# Minibinder variants against a bacterial stress-response A/B barrel protein

The binder covers two parts of its target, a bacterial stress-response A/B barrel domain-containing protein: a largely hydrophobic N-terminal stretch, and a nonpolar pocket between strands and helices, bordered by charged side chains. The binder has 70 residues and forms two helices. All structures here are computed, and effects on binding are estimated from those models rather than measured.

Target sequence: MQRIRISMLGTGLVFAAGVLTGWYLGTGDQQDAHALQAQAQGSGQWLAHNVYFSLKDNSPQAKARLVEACRKYLSGHEGTVFFAAGVLAEDLNRPVNDRDFDVGLHIVFKDKAAHDRYQEHPRHKQFIEENQANWKKVRVFDSYVTPKP

Starting binder: NSNQKLFMKLVKKLMKKSYEAMEQAYDEAYEILDETGDLKKAEDHLAKRAKEVQKQFDDDLEILKAAFMI

Predicted structure:
């Protein structure tokens, strides 16, 4: 009587369908785009790289740990002209304030090449491996910016 | 390359987490069947849990993809 098995055999394969991602394998086609962007960057513009993390566990302790991880792994990269990391400014709540994040990371690179070396750096990989499990959402805002003389 | 290796390592961790969640979902469904004798109720629970596990995996995978672009 208790030998009736629940017959949902298809459910065991559901999460495999999207896993093998050709998306990541496309990195080899970037060389021509890099050459064109390198020419444009010769105009004296910096790259402002701003990243906003929403956390699954967003306790004050979890936020502090991510801010410290940003400082440990993501500061001091070659070609960085500005680095800061911190938490949402809770006291700034005007309607135009986007408050849908917990931790803000702010890096300005001298050029795109410096940004690209940062993104490929072993310390950047360590940062992802150690911290990504607590990320609920990540948004990136990149701007070419002209520094004031 | 090393970024592809790390990505696949973390995808494997997501898959393991999803597999363990499905094992728990099956245990819950068999508990329902044992307690109620209602196979339909047990099957409906498993279907609901499978959708939840799939959504969590899809969400975690999108976050993982985004993580390699920061």
């Amino acid at each position: 009587m208790q030998r009736i098995r629940i017959s949902m055999l298809g459910t065991g394969l559901v999460f495999a369908a999207g896993v093998l991602t050709g998306w990541y394998l496309g990195t080899g086609d970037q060389q021509d785009a890099h050459a064109l962007q390198a020419q444009a960057q010769g105009s004296g513009q910096w790259l402002a790289h701003n990243v906003y993390f929403s956390l699954k566990d967003n306790s004050p302790q979890a936020k502090a740990r991510l801010v410290e991880a940003c400082r440990k792994y993501l500061s001091g990269h070659e070609g960085t002209v500005f680095f800061a990391a911190g938490v949402l400014a809770e006291d700034l709540n005007r309607p135009v304030n986007d408050r849908d994040f917990d931790v803000g990371l702010h890096i300005v690179f001298k050029d795109k090449a410096a940004h690209d070396r940062y993104q490929e750096h072993p310390r950047h990989k360590q940062f992802i491996e150690e911290n990504q499990a607590n990320w609920k959402k990540v948004r990136v805002f990149d701007s070419y910016v002209t520094p004031k003389p | 390359n090393s970024n592809q290796k790390l990505f696949m390592k973390l995808v494997k961790k997501l898959m393991k987490k999803s597999y363990e969640a499905m094992e728990q979902a099956y245990d819950e469904a068999y508990e329902i069947l044992d307690e109620t004798g209602d196979l339909k109720k047990a099957e409906d629970h498993l279907a609901k849990r499978a959708k939840e596990v799939q959504k969590q995996f899809d969400d975690d995978l999108e976050i993982l993809k985004a993580a390699f672009m920061i």

Each step makes substitutions in the baseline, meaning the best design so far, and is compared with it.

1. Y19F is predicted to leave binding about the same. Binder Y19, in the first helix, rests against target F15, while phenylalanine only grazes it. That contact and the hydroxyl seem to matter little, and the starting design remains the baseline.

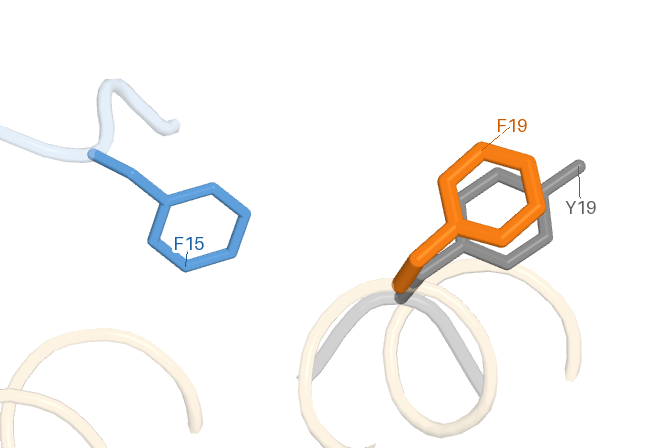
Y19F beside target F15, with the old side chain gray, the new one orange and the target blue. Here and below, any dashes link polar atoms that lie close in one sampled model; only those that persist from model to model count as bonds in the text.

2. I63V is predicted to strengthen binding and enters the baseline. Both side chains pack from the second helix against target W135 and K136, and binder N3 gains a hydrogen bond to target E120. The smaller valine may let the binder settle differently, though its own contacts do not explain the gain.

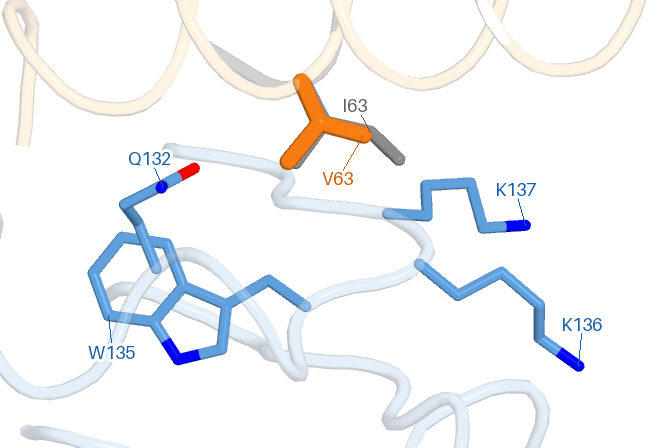
I63V with target Q132, W135, K136 and K137.

3. N3S makes no clear difference in the model and is not kept. Serine preserves the hydrogen bond to target E120 but gives up asparagine's packing on target Y24 and K125, which therefore looks dispensable.

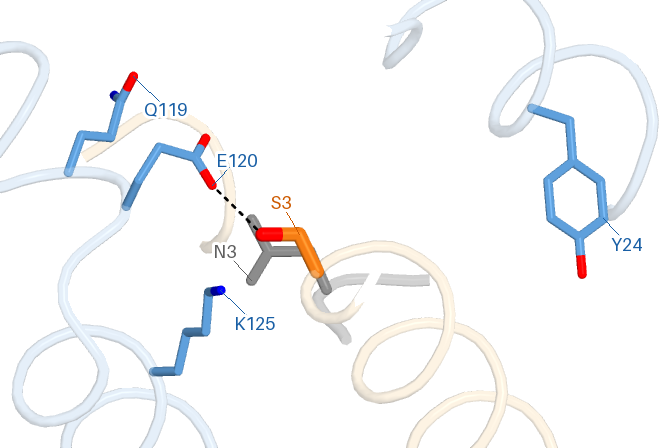
N3S with target Y24, Q119, E120 and K125.

4. A47T/L64G/I70A is far less likely to bind, by the model, and is dropped. In the baseline, binder I70 sits among target V51, F53, F127 and W135, binder L64 touches target Q132, and binder A47 has no lasting contact. The variant cannot be placed reliably. Alanine could leave the pocket underfilled and glycine could loosen the second helix, but no substitution is tested alone.

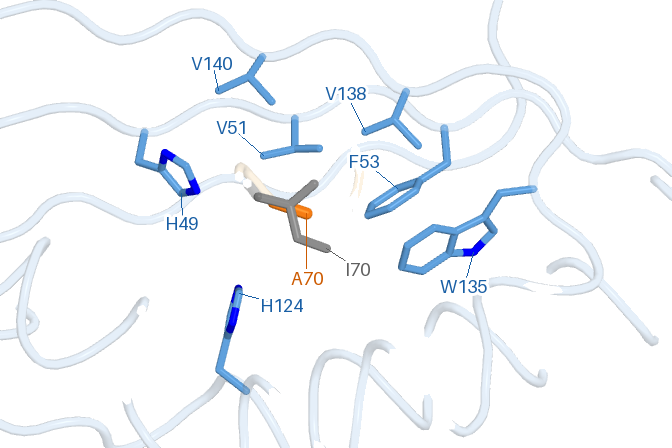
I70A with target V51, F53, W135 and nearby residues.

5. K9R/A42M/V63E is predicted to weaken binding greatly, so the baseline stands. Beforehand, binder K9 forms a salt bridge with target E129, binder A42 brushes target I6, and binder V63 lies on target W135 and K136. Afterward, the model finds no dependable arrangement. Placing a carboxylate against tryptophan is a plausible cost, although the other substitutions may contribute.

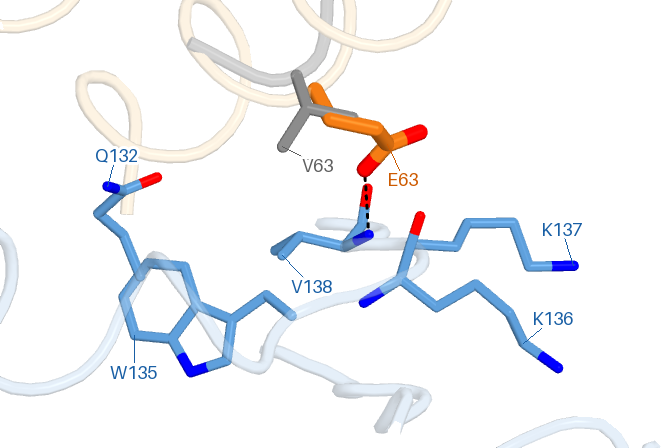
V63E with target Q132, W135, K136, K137 and V138.

6. With L6P/S18M/Q56M, predicted binding holds level and the baseline is unchanged. Binder L6 packs on target K125 and E129, whereas proline hardly reaches K125. Binder M18 adds packing on target F15, position 56 stays unengaged, and the hydrogen bond to target E120 passes from binder N3 to S2. Gains may offset losses, and proline may be tolerated because it falls early in the helix.

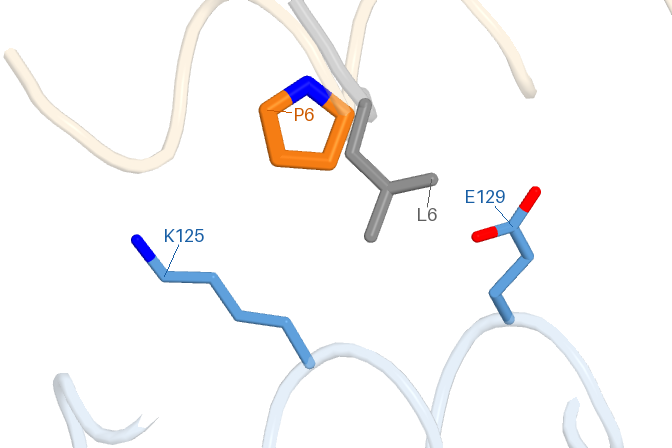
L6P with target K125 and E129.

7. N3D is about as likely to bind as the baseline, by the model, and is set aside. Aspartate forms a salt bridge with target K125 but loses the contacts with target E120 and Y24, apparently an even trade.

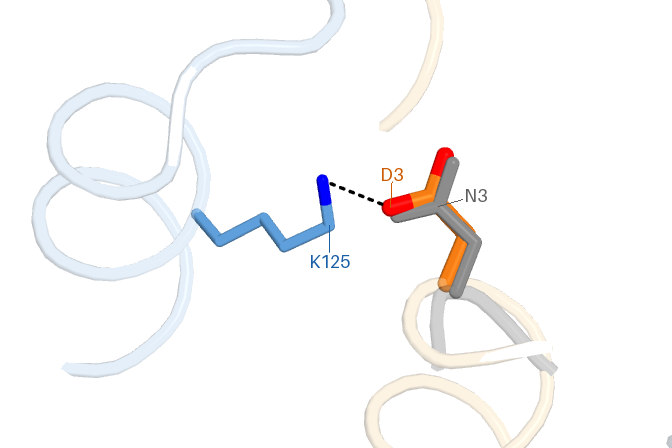
N3D beside target K125, with the old binder laid onto the new pose.

8. Q56W has little predicted effect and is not carried forward. Neither side chain engages the target steadily from this second-helix position, so the large ring seems to have nothing to pack against.

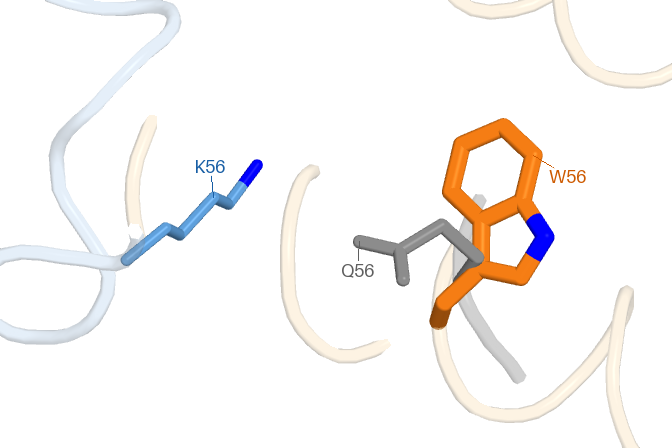
Q56W with target K56.

9. Y19E/M69S/I70M neither strengthens nor weakens predicted binding appreciably, and the baseline stays. Binder position 19 has no stable contact in either design. Serine at 69 keeps the backbone hydrogen bond to target Q119. Methionine at 70 fills the same pocket as isoleucine and retains the backbone bonds to target Q119 and H124, suggesting that another sizeable nonpolar side chain can serve there.

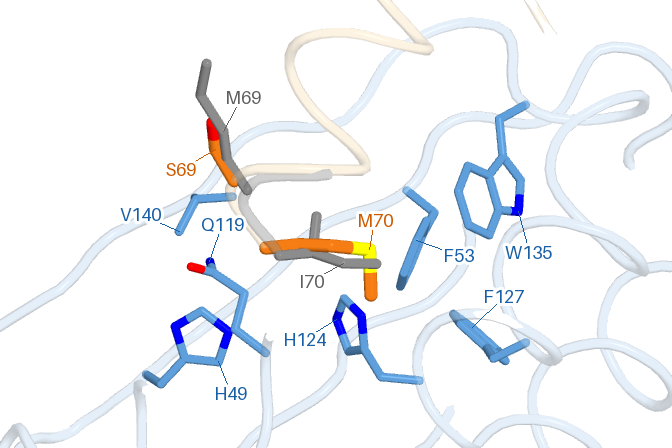
I70M and M69S with target F53, Q119, H124, F127 and W135.

10. L10N sharply weakens predicted binding and is discarded. Binder L10 packs against target Q132; with asparagine, the complex has no trustworthy pose. This single substitution shows that the position matters. A short polar side chain probably loses leucine's nonpolar packing and supports the first helix less well.

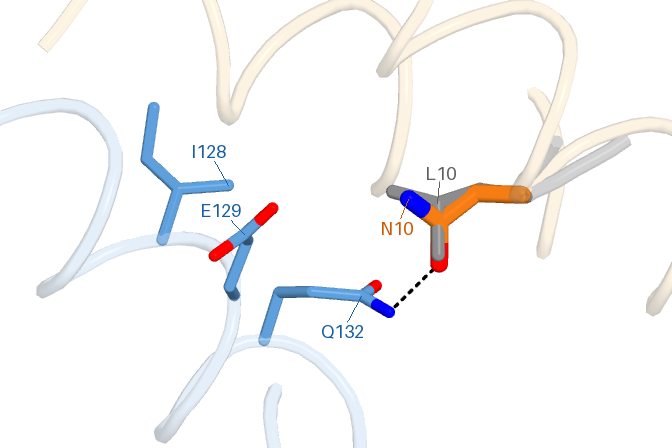
L10N with target I128, E129 and Q132.

11. K9T makes the design less likely to bind, by the model, so lysine stays. The salt bridge to target E129 disappears, and threonine makes no steady contact in its place. It presumably lacks both the reach and the charge that this acidic partner calls for.

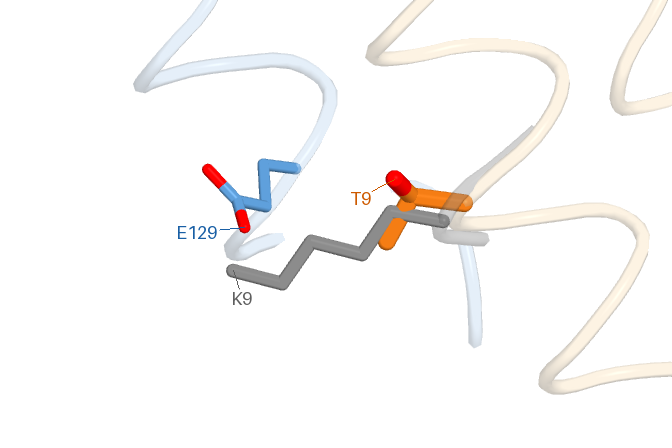
K9T with target E129.

12. Y19Q leaves predicted binding essentially unchanged and is not adopted. Neither tyrosine in this baseline nor glutamine holds a contact with the target, consistent with the tolerance seen in steps 1 and 9.

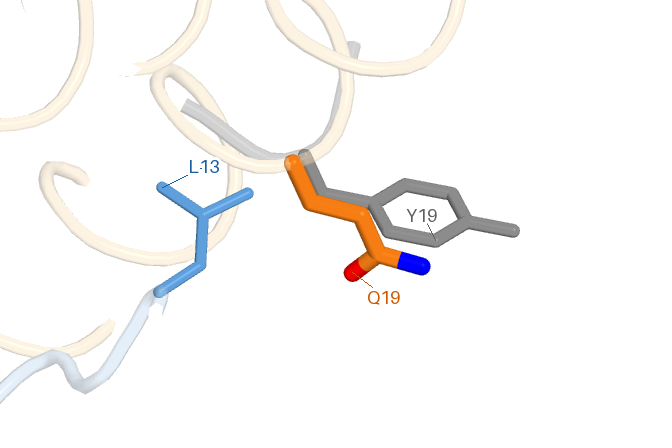
Y19Q with target L13.

13. Q56E is neutral in the model, and the baseline keeps glutamine. Like the other residues tried here, glutamate finds no regular partner on the target, so its charge appears to go unused.

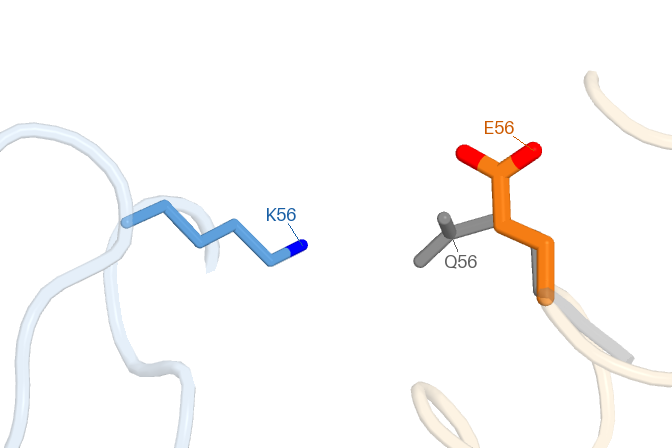
Q56E with target K56.

14. M15L/Y26W/M69W is more likely to bind, by the model, and becomes the baseline. Binder L15 packs on target F15, where methionine had no steady contact. Binder W26 lies against target I6 and M8, which tyrosine only skimmed, while binder W69 keeps the backbone bond to target Q119. Binder V11 and A50 also gain packing on target V19 and T11, respectively. Fuller coverage of the hydrophobic stretch may explain the gain, but the credit cannot be divided.

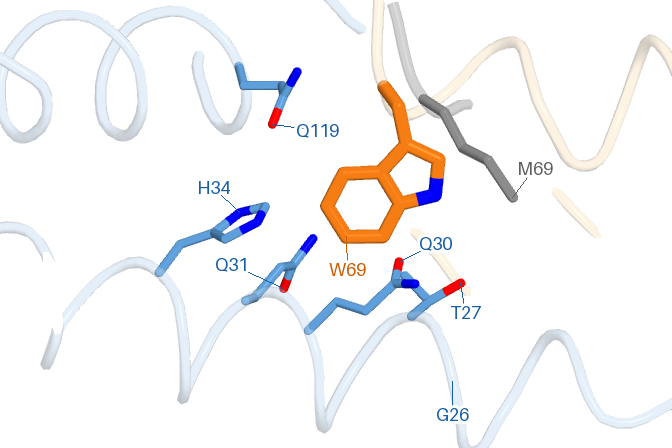
M69W with target G26, T27, Q30, Q31, H34 and Q119.

15. A50K produces no clear change in predicted binding and is left out. Lysine loses alanine's contact with target T11, the pose shifts, and binder M22, W26 and Y30 lose packing on target L13, M8 and I6, respectively. The contacts do not explain why this costs so little.

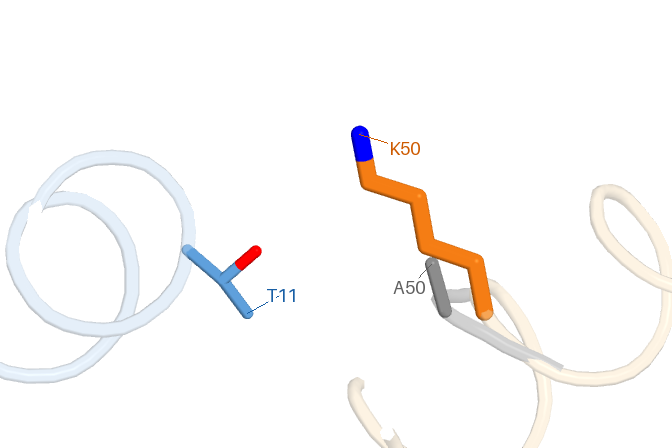
A50K with target T11.

16. L15Q is predicted to strengthen binding and is kept. Leucine's packing on target F15 gives way to a hydrogen bond from glutamine to that residue's backbone. Binder V11 moves from target V19 to A17, and binder L33 and A50 gain packing on target I6 and L13, while binder L46 leaves target T11. Loops often expose backbone polar groups, and satisfying one may help hold this segment in place.

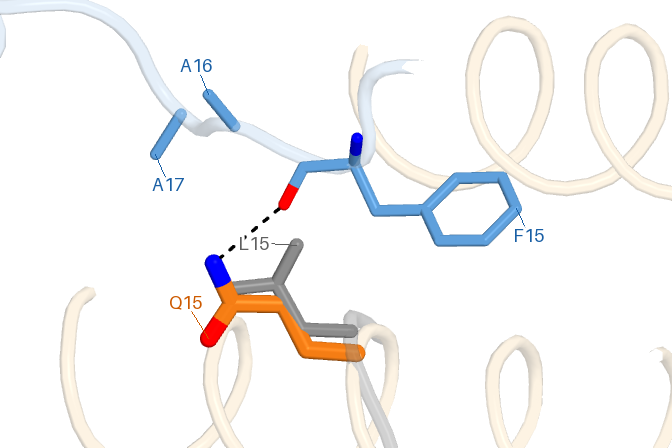
L15Q with target F15, A16 and A17.

The best design overall comes from step 16 and carries M15Q/Y26W/I63V/M69W relative to the start. By the model, it is far more likely to bind than the starting design, and its interface is predicted with confidence.

Final binder: NSNQKLFMKLVKKLQKKSYEAMEQAWDEAYEILDETGDLKKAEDHLAKRAKEVQKQFDDDLEVLKAAFWI

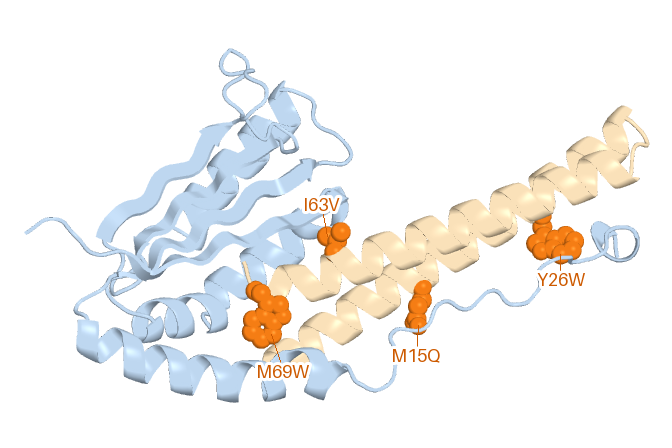
The final complex, with the target pale blue, the binder pale orange and side chains that differ from the start as orange spheres.

## What the predictions favor

Around the pocket, the predictions favor leucine at binder position 10 against target E129 and Q132, lysine at 9 paired with target E129, and valine over isoleucine at 63 beside target W135. Single substitutions support each of these. A sizeable nonpolar residue at 70, isoleucine or methionine, fills the pocket itself, although that evidence comes from combined substitutions.

Along the target's N-terminal stretch, they favor glutamine at binder position 15, bonded to the backbone of target F15, amid nonpolar packing. Tryptophan at 26 covers target I6 and M8, and tryptophan at 69 meets target L25 in the final model, but neither has been tested alone.

Binder positions 3, 19 and 56 tolerate every replacement tried. The changes to avoid are a short polar residue at 10 and loss of the salt bridge at 9. With less certainty, the predictions also argue against an acid at 63, glycine at 64 and a small side chain at 70.